The starting design was a 122-residue nanobody directed against yciN from Providencia.

Target: MQDNIQYITKDKLIEKANKIIQEHDDFIHGMFVDSVEQHRDTLVFKGEFFLDANGIPTTKSTAAFNMYKHLSHILSAQFHLK

Starting design: QVQLVETGGGLVQAGGSLRLSCAASGNTSGLVFMGWYRQAPGKQRELVAAINYDGMTKYADSVQGRFTISRDNAKNAVYLQMNSLTPEDTAVYFCNASEPNPYDDEHLASYWGQGTQVTVSS

Computed backbone of the complex, before any changes:
Amino acid sequence: MQDNIQYITKDKLIEKANKIIQEHDDFIHGMFVDSVEQHRDTLVFKGEFFLDANGIPTTKSTAAFNMYKHLSHILSAQFHLK
Amino acid sequence: QVQLVETGGGLVQAGGSLRLSCAASGNTSGLVFMGWYRQAPGKQRELVAAINYDGMTKYADSVQGRFTISRDNAKNAVYLQMNSLTPEDTAVYFCNASEPNPYDDEHLASYWGQGTQVTVSS
Repeated sequence: MQDNIQYITKDKLIEKANKIIQEHDDFIHGMFVDSVEQHRDTLVFKGEFFLDANGIPTTKSTAAFNMYKHLSHILSAQFHLK
Repeated sequence: QVQLVETGGGLVQAGGSLRLSCAASGNTSGLVFMGWYRQAPGKQRELVAAINYDGMTKYADSVQGRFTISRDNAKNAVYLQMNSLTPEDTAVYFCNASEPNPYDDEHLASYWGQGTQVTVSS
């Protein structure tokens, strides 16, 4: 039975997420998250998506979506929003 | 190339729901993003929702919690479920898809549908 979920505030979780982003090998300058939502057992992070002026994704958008998916995988295993 | 066809637009009363569909045809295997954009008369086209191949989403703040984008990779289709509609959602809704551009390492190649009208009456 592996139930090691820590309950955490939204602000603290965003802080942890941004530290992981900044230290990650795939960091792109300007990449950050500014929100997180709890969806059942999954954390969904949002932040800078690098859309162009018309809201169209760029090649940097691919990296942003992949990073925020990575955050979801690793942090959902450890944390749940209060 | 890629051709996009939107369906599902129409007239609905405020508080109602609509579901938009967009089918992609042609050389669709390279598409990495699909999305919905809208343009009201006299306004610039704006993002409504985008979704990548793996199902990660981005929503405009004005539709968050009311609209849901989804994607069926086997059918090369993207959908927009629009709930709790208000007259301010009235616009032409456009489907967009994008893929890597081998000649531009910053911008994706982008394809647009013809648009479908959504009208929300008060």

The nanobody sat against a target loop running from F49 to T58 and the helix that follows it. F33 in CDR1 lay against the target's P57, S61, T62 and F65, and CDR2 reached its F49, L51, F65 and K69. CDR3 hydrogen-bonded to target T59, while framework residues Y37 and W112 covered target I56. All structures and binding effects here were computed, not measured, and may be mistaken. Numbering is sequential along each chain, and every mutation is in the binder. Each design was compared with the template, the best sequence up to that point.

## Design 1: N52D

N52 in CDR2 rested against target F65. When N52D was introduced, the predicted complex was tighter, and this became the template. The aspartate kept the F65 contact and added a salt bridge to target K69, already paired with binder D54. A negative charge of the same size beside that lysine probably explained the gain. Binder F33 and L47 also picked up target F49 and L51, respectively.

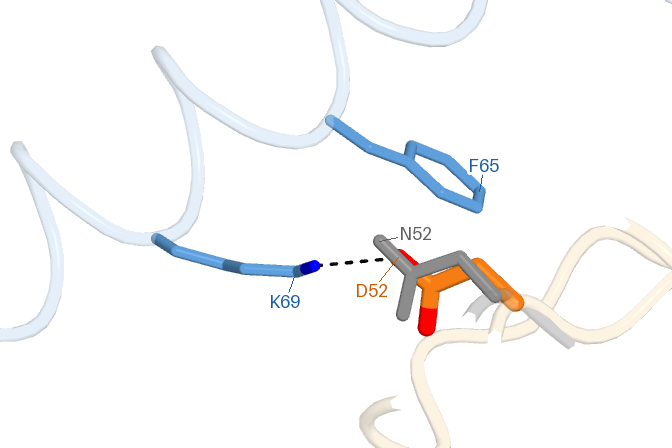
N52D beside target F65 and K69, with the old side chain gray, the new one orange and target residues blue. Dashes in these pictures mark polar contacts in a single prediction; only those that persist from model to model count as bonds in the text.

## Design 2: F33E, M56I, E106N

F33 contacted the target's F49, P57, S61, T62 and F65. M56 in CDR2 lay along its F65, Y68 and K69, and E106 in CDR3 bonded to its T59 through the backbone. Adding F33E, M56I and E106N was predicted to make binding much weaker. No reliable complex emerged. Burying a carboxylate in the ring's largely nonpolar site was the obvious suspect, though it was not tested alone.

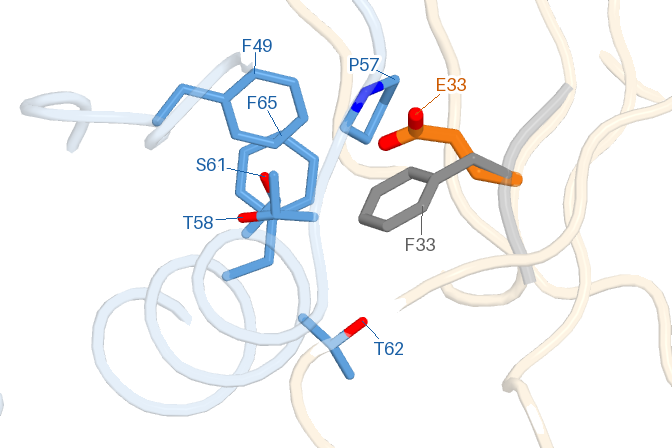
F33E laid onto the template's pose, with target F49, P57 and F65 among the residues drawn.

## Design 3: M56L

M56 stretched across the helix face formed by target F65, Y68 and K69. With M56L, predicted affinity held, and the template stayed. Leucine retained only F65, suggesting that nonpolar cover of that ring mattered more than methionine's longer reach.

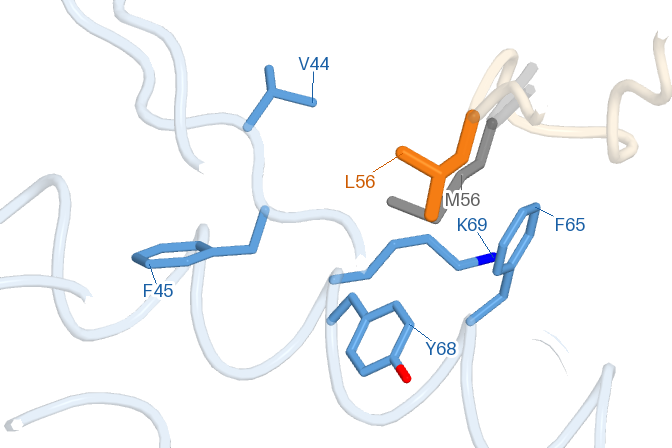
M56L near target F65, Y68 and K69.

## Design 4: K58Y, Y59N

In CDR2, K58 leaned on target F49, and Y59 grazed target K46. Together, K58Y and Y59N seemed to help binding in the prediction, and both entered the template. Y58 covered target F49 and L51, while N59 made no lasting contact. An aromatic ring plausibly suited this hydrophobic patch better than lysine, although the two mutations were not separated.

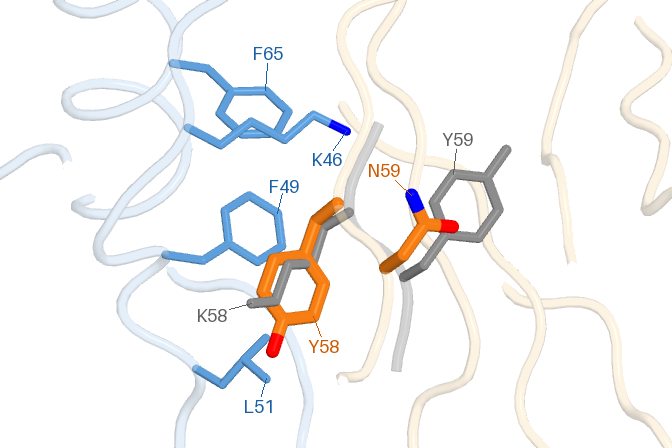
K58Y and Y59N with target K46, F49, L51 and F65.

## Design 5: F33V, D52Y, S110T

F33 sat between the target's loop and helix, D52 paired with target K69, and S110 in CDR3 brushed target I56. When F33V, D52Y and S110T were introduced, the predicted complex was far weaker, with no dependable arrangement of the two proteins. Valine offered much less surface than phenylalanine, and tyrosine could not form the salt bridge, so either might have been responsible.

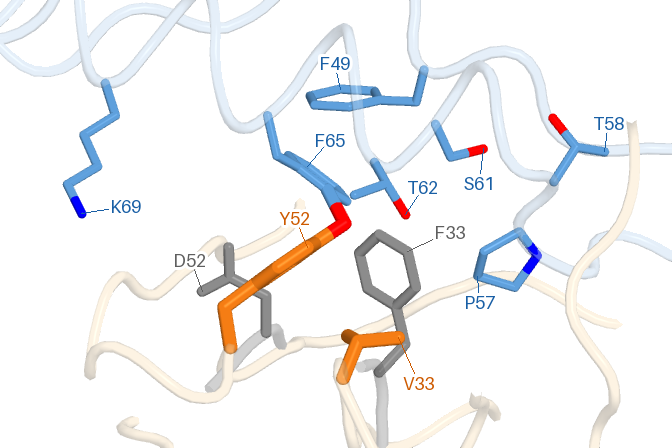
F33V and D52Y with target residues including F49, P57, F65 and K69.

## Design 6: F33S

The F33 ring spanned from the target's F49 and P57 to its S61, T62 and F65. Adding F33S was expected to weaken binding greatly, and the nanobody no longer had a well-defined placement. Here the effect belonged to one mutation. A small polar serine presumably left empty the hydrophobic space that the ring had filled.

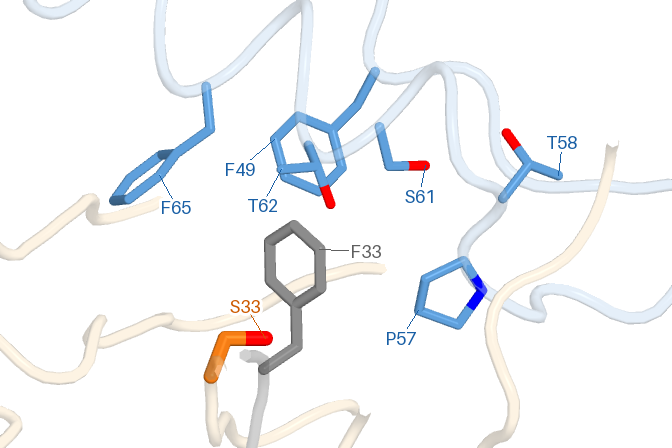
F33S among target F49, P57, S61, T62 and F65.

## Design 7: F33Y, D105E, E106W

F33 occupied that same site, while D105 and E106 in CDR3 held target T59 through backbone hydrogen bonds. As a result of F33Y, D105E and E106W, predicted affinity fell sharply. There was no trustworthy structure to inspect. The added hydroxyl may have fitted poorly, or the bulky tryptophan may have disturbed CDR3.

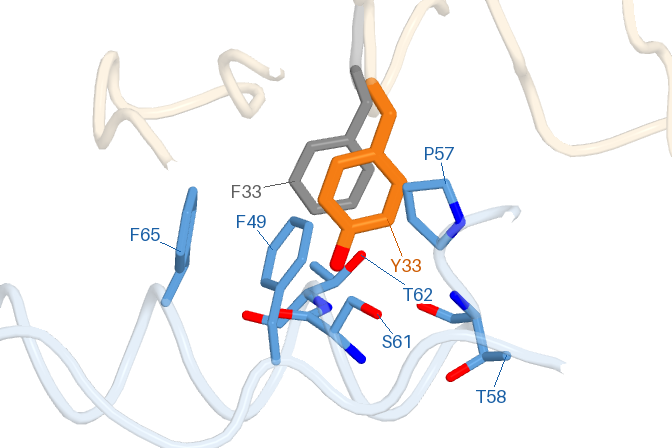
F33Y superimposed on the template's pose, near target P57, T62 and F65.

## Design 8: Y58Q, S98A, L108I

Y58 covered target F49 and L51. In CDR3, S98 skimmed target I56, and L108 lay along target P57, T58 and T59. The combination of Y58Q, S98A and L108I seemed to hurt predicted binding badly, and docking became uncertain. Glutamine removed an aromatic surface, and isoleucine moved a branch closer to the backbone. Either could have spoiled the fit.

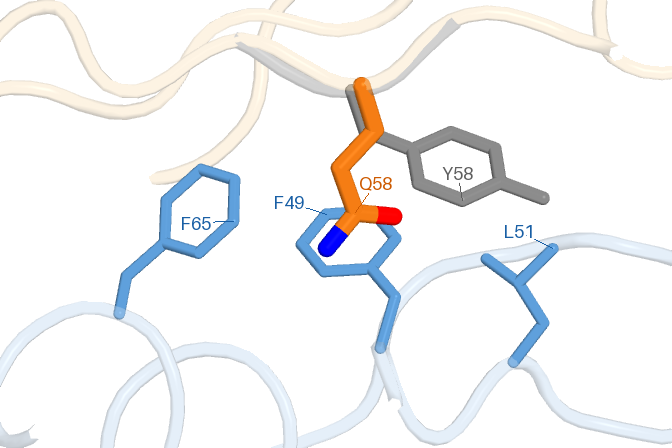
Y58Q placed on the template's pose, with target F49, L51 and F65.

## Design 9: F33Y, D105G

F33 touched target S61 and T62 as well as F49, P57 and F65, and D105 made a backbone hydrogen bond to target T59. When F33Y and D105G were introduced, the predicted complex was weaker. Y33 hydrogen-bonded to target T62, including its backbone, but lost S61. G105 kept the T59 bond. Binder D54 sat less closely against target K69, and L108 lost target T59. The new hydrogen bonds apparently did not compensate for a looser fit, which could have come from the hydroxyl or from glycine's flexibility.

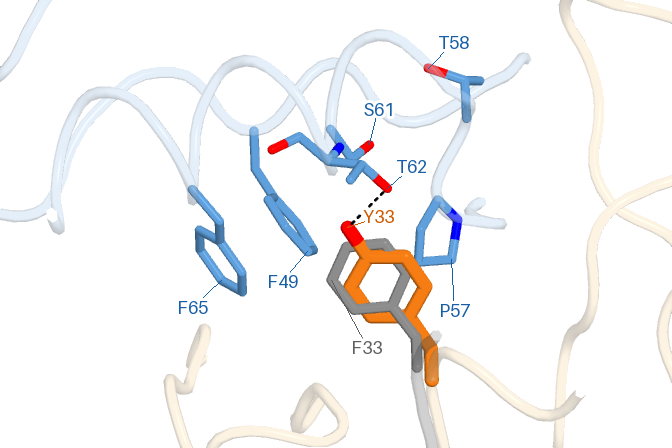
F33Y with target F49, P57, S61, T62 and F65.

## Design 10: E106T

E106 bonded to target T59 through its main chain. Adding E106T was predicted to make no real difference, so it was not kept. Threonine preserved those bonds, and binder H107 gained a contact with the target's D52. Glutamate's charge was apparently dispensable for a backbone interaction.

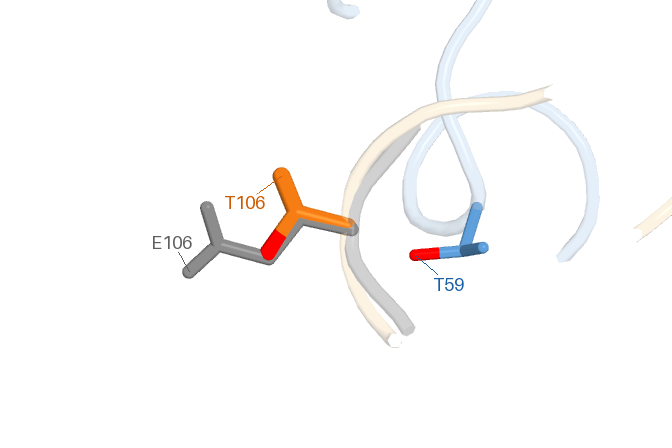
E106T beside target T59.

## Design 11: D52N, M56L, H107Y

Binder D52 and M56 both contacted target F65, with D52 also bridging to target K69. H107 in CDR3 just reached the target's own D52. With D52N, M56L and H107Y, predicted affinity dropped steeply, and no convincing complex formed. Losing the salt bridge probably contributed. However, the starting design had docked with N52, and M56L alone had been neutral, so H107Y or the combination was also suspect.

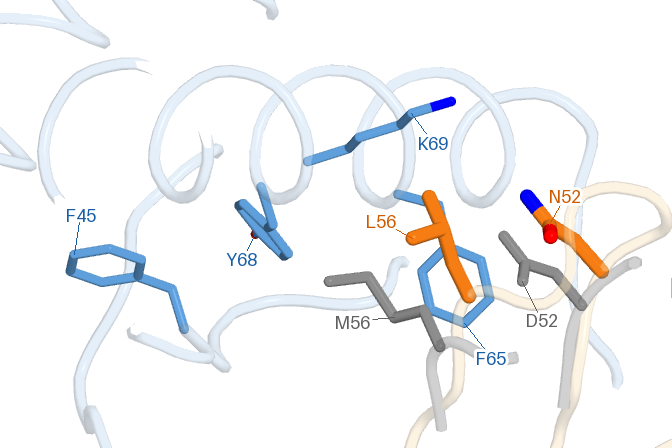
M56L and D52N near target F45, F65, Y68 and K69.

## Design 12: F33Y, D54Y, L108F

F33 lay between target P57 and F65, D54 in CDR2 paired with target K69, and L108 followed target P57 to T59. F33Y, D54Y and L108F together seemed very damaging to predicted binding, leaving the orientation unresolved. All three enlarged a contacting side chain, and D54Y also removed a salt bridge. Crowding and lost charge were both plausible causes.

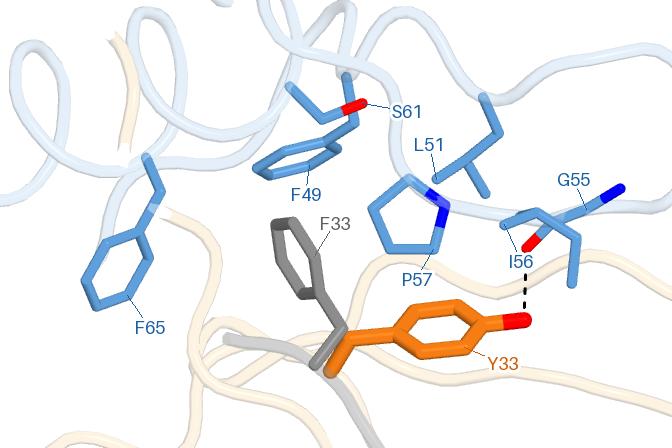
F33Y with target residues including F49, I56, P57 and F65.

## Design 13: M56N

M56 lay over target F65, Y68 and K69. When M56N was introduced, the predicted complex was much weaker. Asparagine touched only F65. Binder D52 lost its salt bridge to target K69, D54 sat less closely against that lysine, and Y58 traded target L51 for F65. Leucine had also given up Y68 and K69 without penalty, so polarity, rather than shorter reach, was the likelier problem.

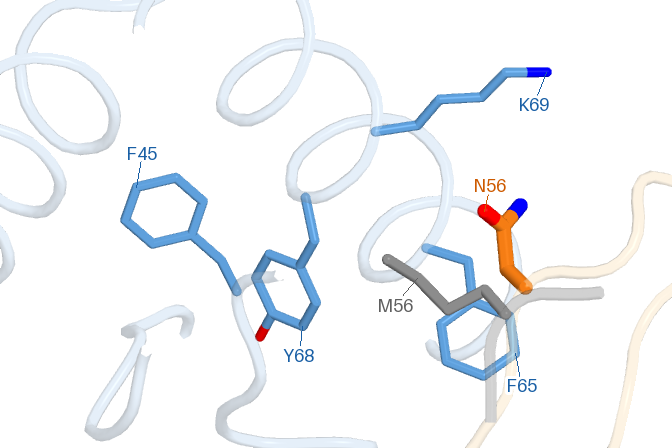
M56N with target F45, F65, Y68 and K69.

## Design 14: M56L, E106S, S110Q

M56 covered the helix around target F65, E106 bonded to target T59, and S110 made only slight contact with target I56. Adding M56L, E106S and S110Q was predicted to tighten binding, and all three were carried into the template. L56 contacted target K46 and F65, S106 kept the backbone bonds, and Q110 now rested against I56. Glutamine's longer reach was an appealing explanation, since M56L alone had been neutral, but neither S110Q nor E106S was tested separately.

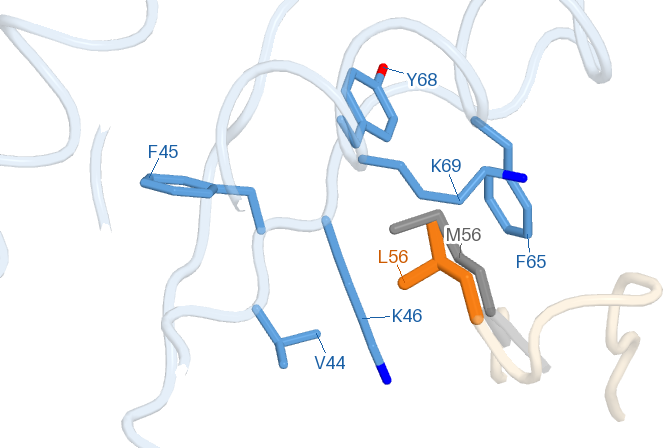
M56L with target residues including K46, F65, Y68 and K69.

## Design 15: A109E

A109 in CDR3 had no persistent contact with the target. After A109E, predicted affinity was essentially unchanged, and the template was retained. Glutamate found no partner either, and its charge was presumably accommodated by solvent.

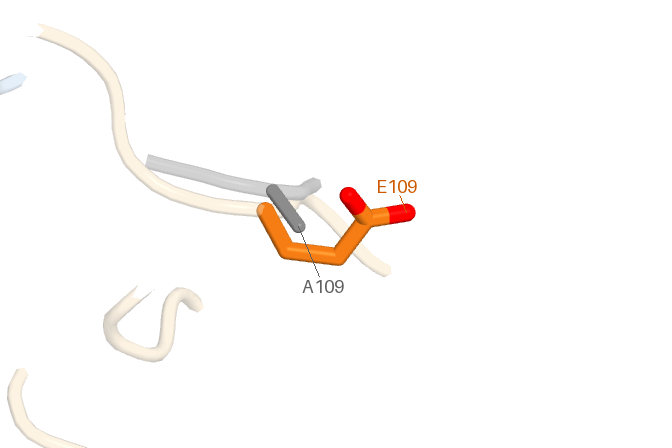
A109E, with no target residue close enough to draw.

## Design 16: D104S

D104 preceded the CDR3 residues that held target T59 but made no stable contact itself. D104S seemed not to matter for predicted binding and was not kept. Serine also stayed clear of the target, suggesting that this charge contributed little.

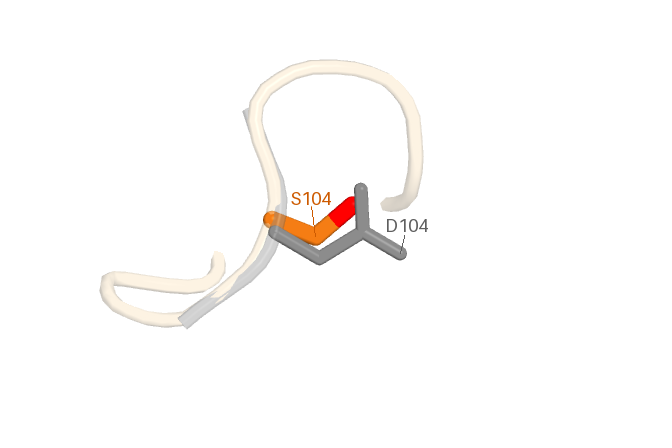
D104S, with no target residue near enough to be shown.

## Design 17: D52E, Y58F, S106K

Binder D52 bridged to target K69, Y58 covered target F49 and L51, and S106 bonded to target T59. When D52E, Y58F and S106K were introduced, the predicted complex was far weaker. E52 still touched target F65 but lost the salt bridge, F58 kept only F49, and K106 retained just the backbone-to-backbone bond. Binder F33 and A50 also lost target F49, and L47 lost L51. Glutamate may have been too long to pair with the lysine, but with losses at every mutated site, no single cause stood out.

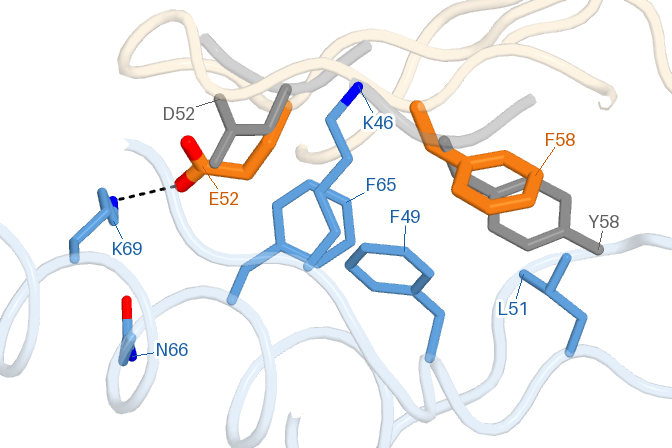
Y58F and D52E with target residues including F49, L51, F65 and K69.

## Design 18: F33V, N59P

F33 filled its site between target F49, P57 and F65, whereas N59 had no regular contact. Adding F33V and N59P was expected to make binding much weaker, and no credible binding mode remained. As with serine, a smaller side chain at 33 probably left a gap, though proline could also have distorted the end of CDR2.

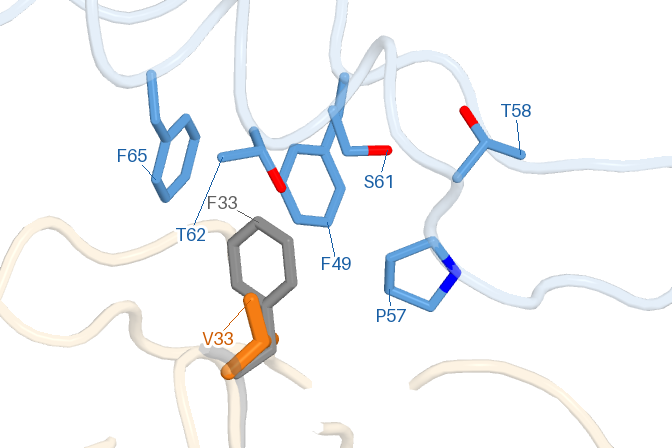
F33V overlaid on the template's pose, near target F49, P57 and F65.

## Design 19: L56F

L56 contacted target K46 and F65. As a result of L56F, predicted affinity decreased markedly. The ring reached along the target helix to F65, Y68, K69 and S72, and the binder shifted. Its Y58 and N59 gained contacts with target K46, and Y37 with P57. But Y37 lost its hydrogen bond to target G55, T57 lost its bond to K46, and A50 left F49. The larger ring probably fitted only by displacing the rest of the interface.

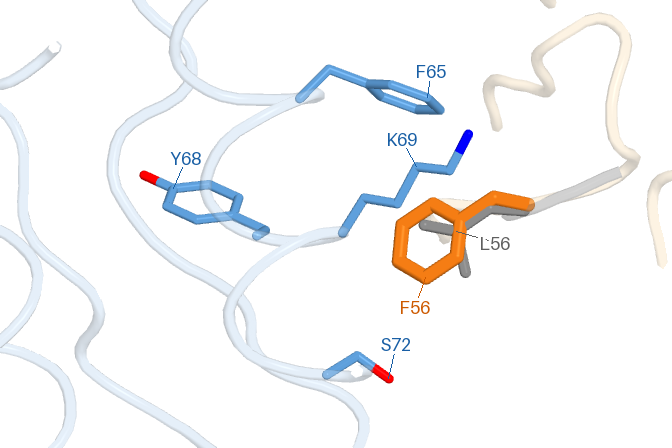
L56F with target F65, Y68, K69 and S72, the old binder laid onto the new pose.

## What the target favored

Design 14 was the best overall, carrying N52D, M56L, K58Y, Y59N, E106S and S110Q. Its interface was confidently modelled, and it was predicted to bind far better than the start.

Final design: QVQLVETGGGLVQAGGSLRLSCAASGNTSGLVFMGWYRQAPGKQRELVAAIDYDGLTYNADSVQGRFTISRDNAKNAVYLQMNSLTPEDTAVYFCNASEPNPYDDSHLAQYWGQGTQVTVSS

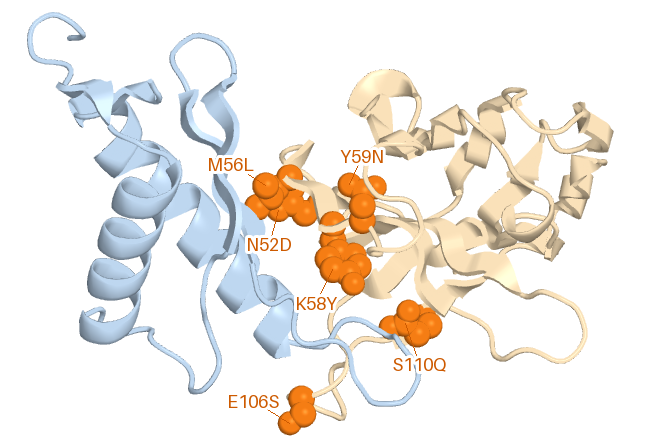
The final complex, with the target pale blue, the binder pale orange and side chains that differ from the start as orange spheres.

The predictions favored a hydrophobic center built on binder F33, between target F49, P57 and F65. Every design that replaced it did worse, although only serine was tested alone. Position 56 called for a medium-sized nonpolar residue over target F65, either leucine or methionine. Tyrosine at 58, alongside L47 and A50, suited the target's F49 and L51 patch, and aspartates at 52 and 54 complemented its K69.

Target T59 was held through the backbone of binder 105 and 106, with glutamate, threonine or serine acceptable at 106. L108 lined the adjoining target loop, while Y37, Q110 and W112 covered target I56. Positions 104 and 109 tolerated the changes tried. The predictions argued against shrinking F33, putting a polar or aromatic residue at 56, or disturbing the salt bridges to target K69.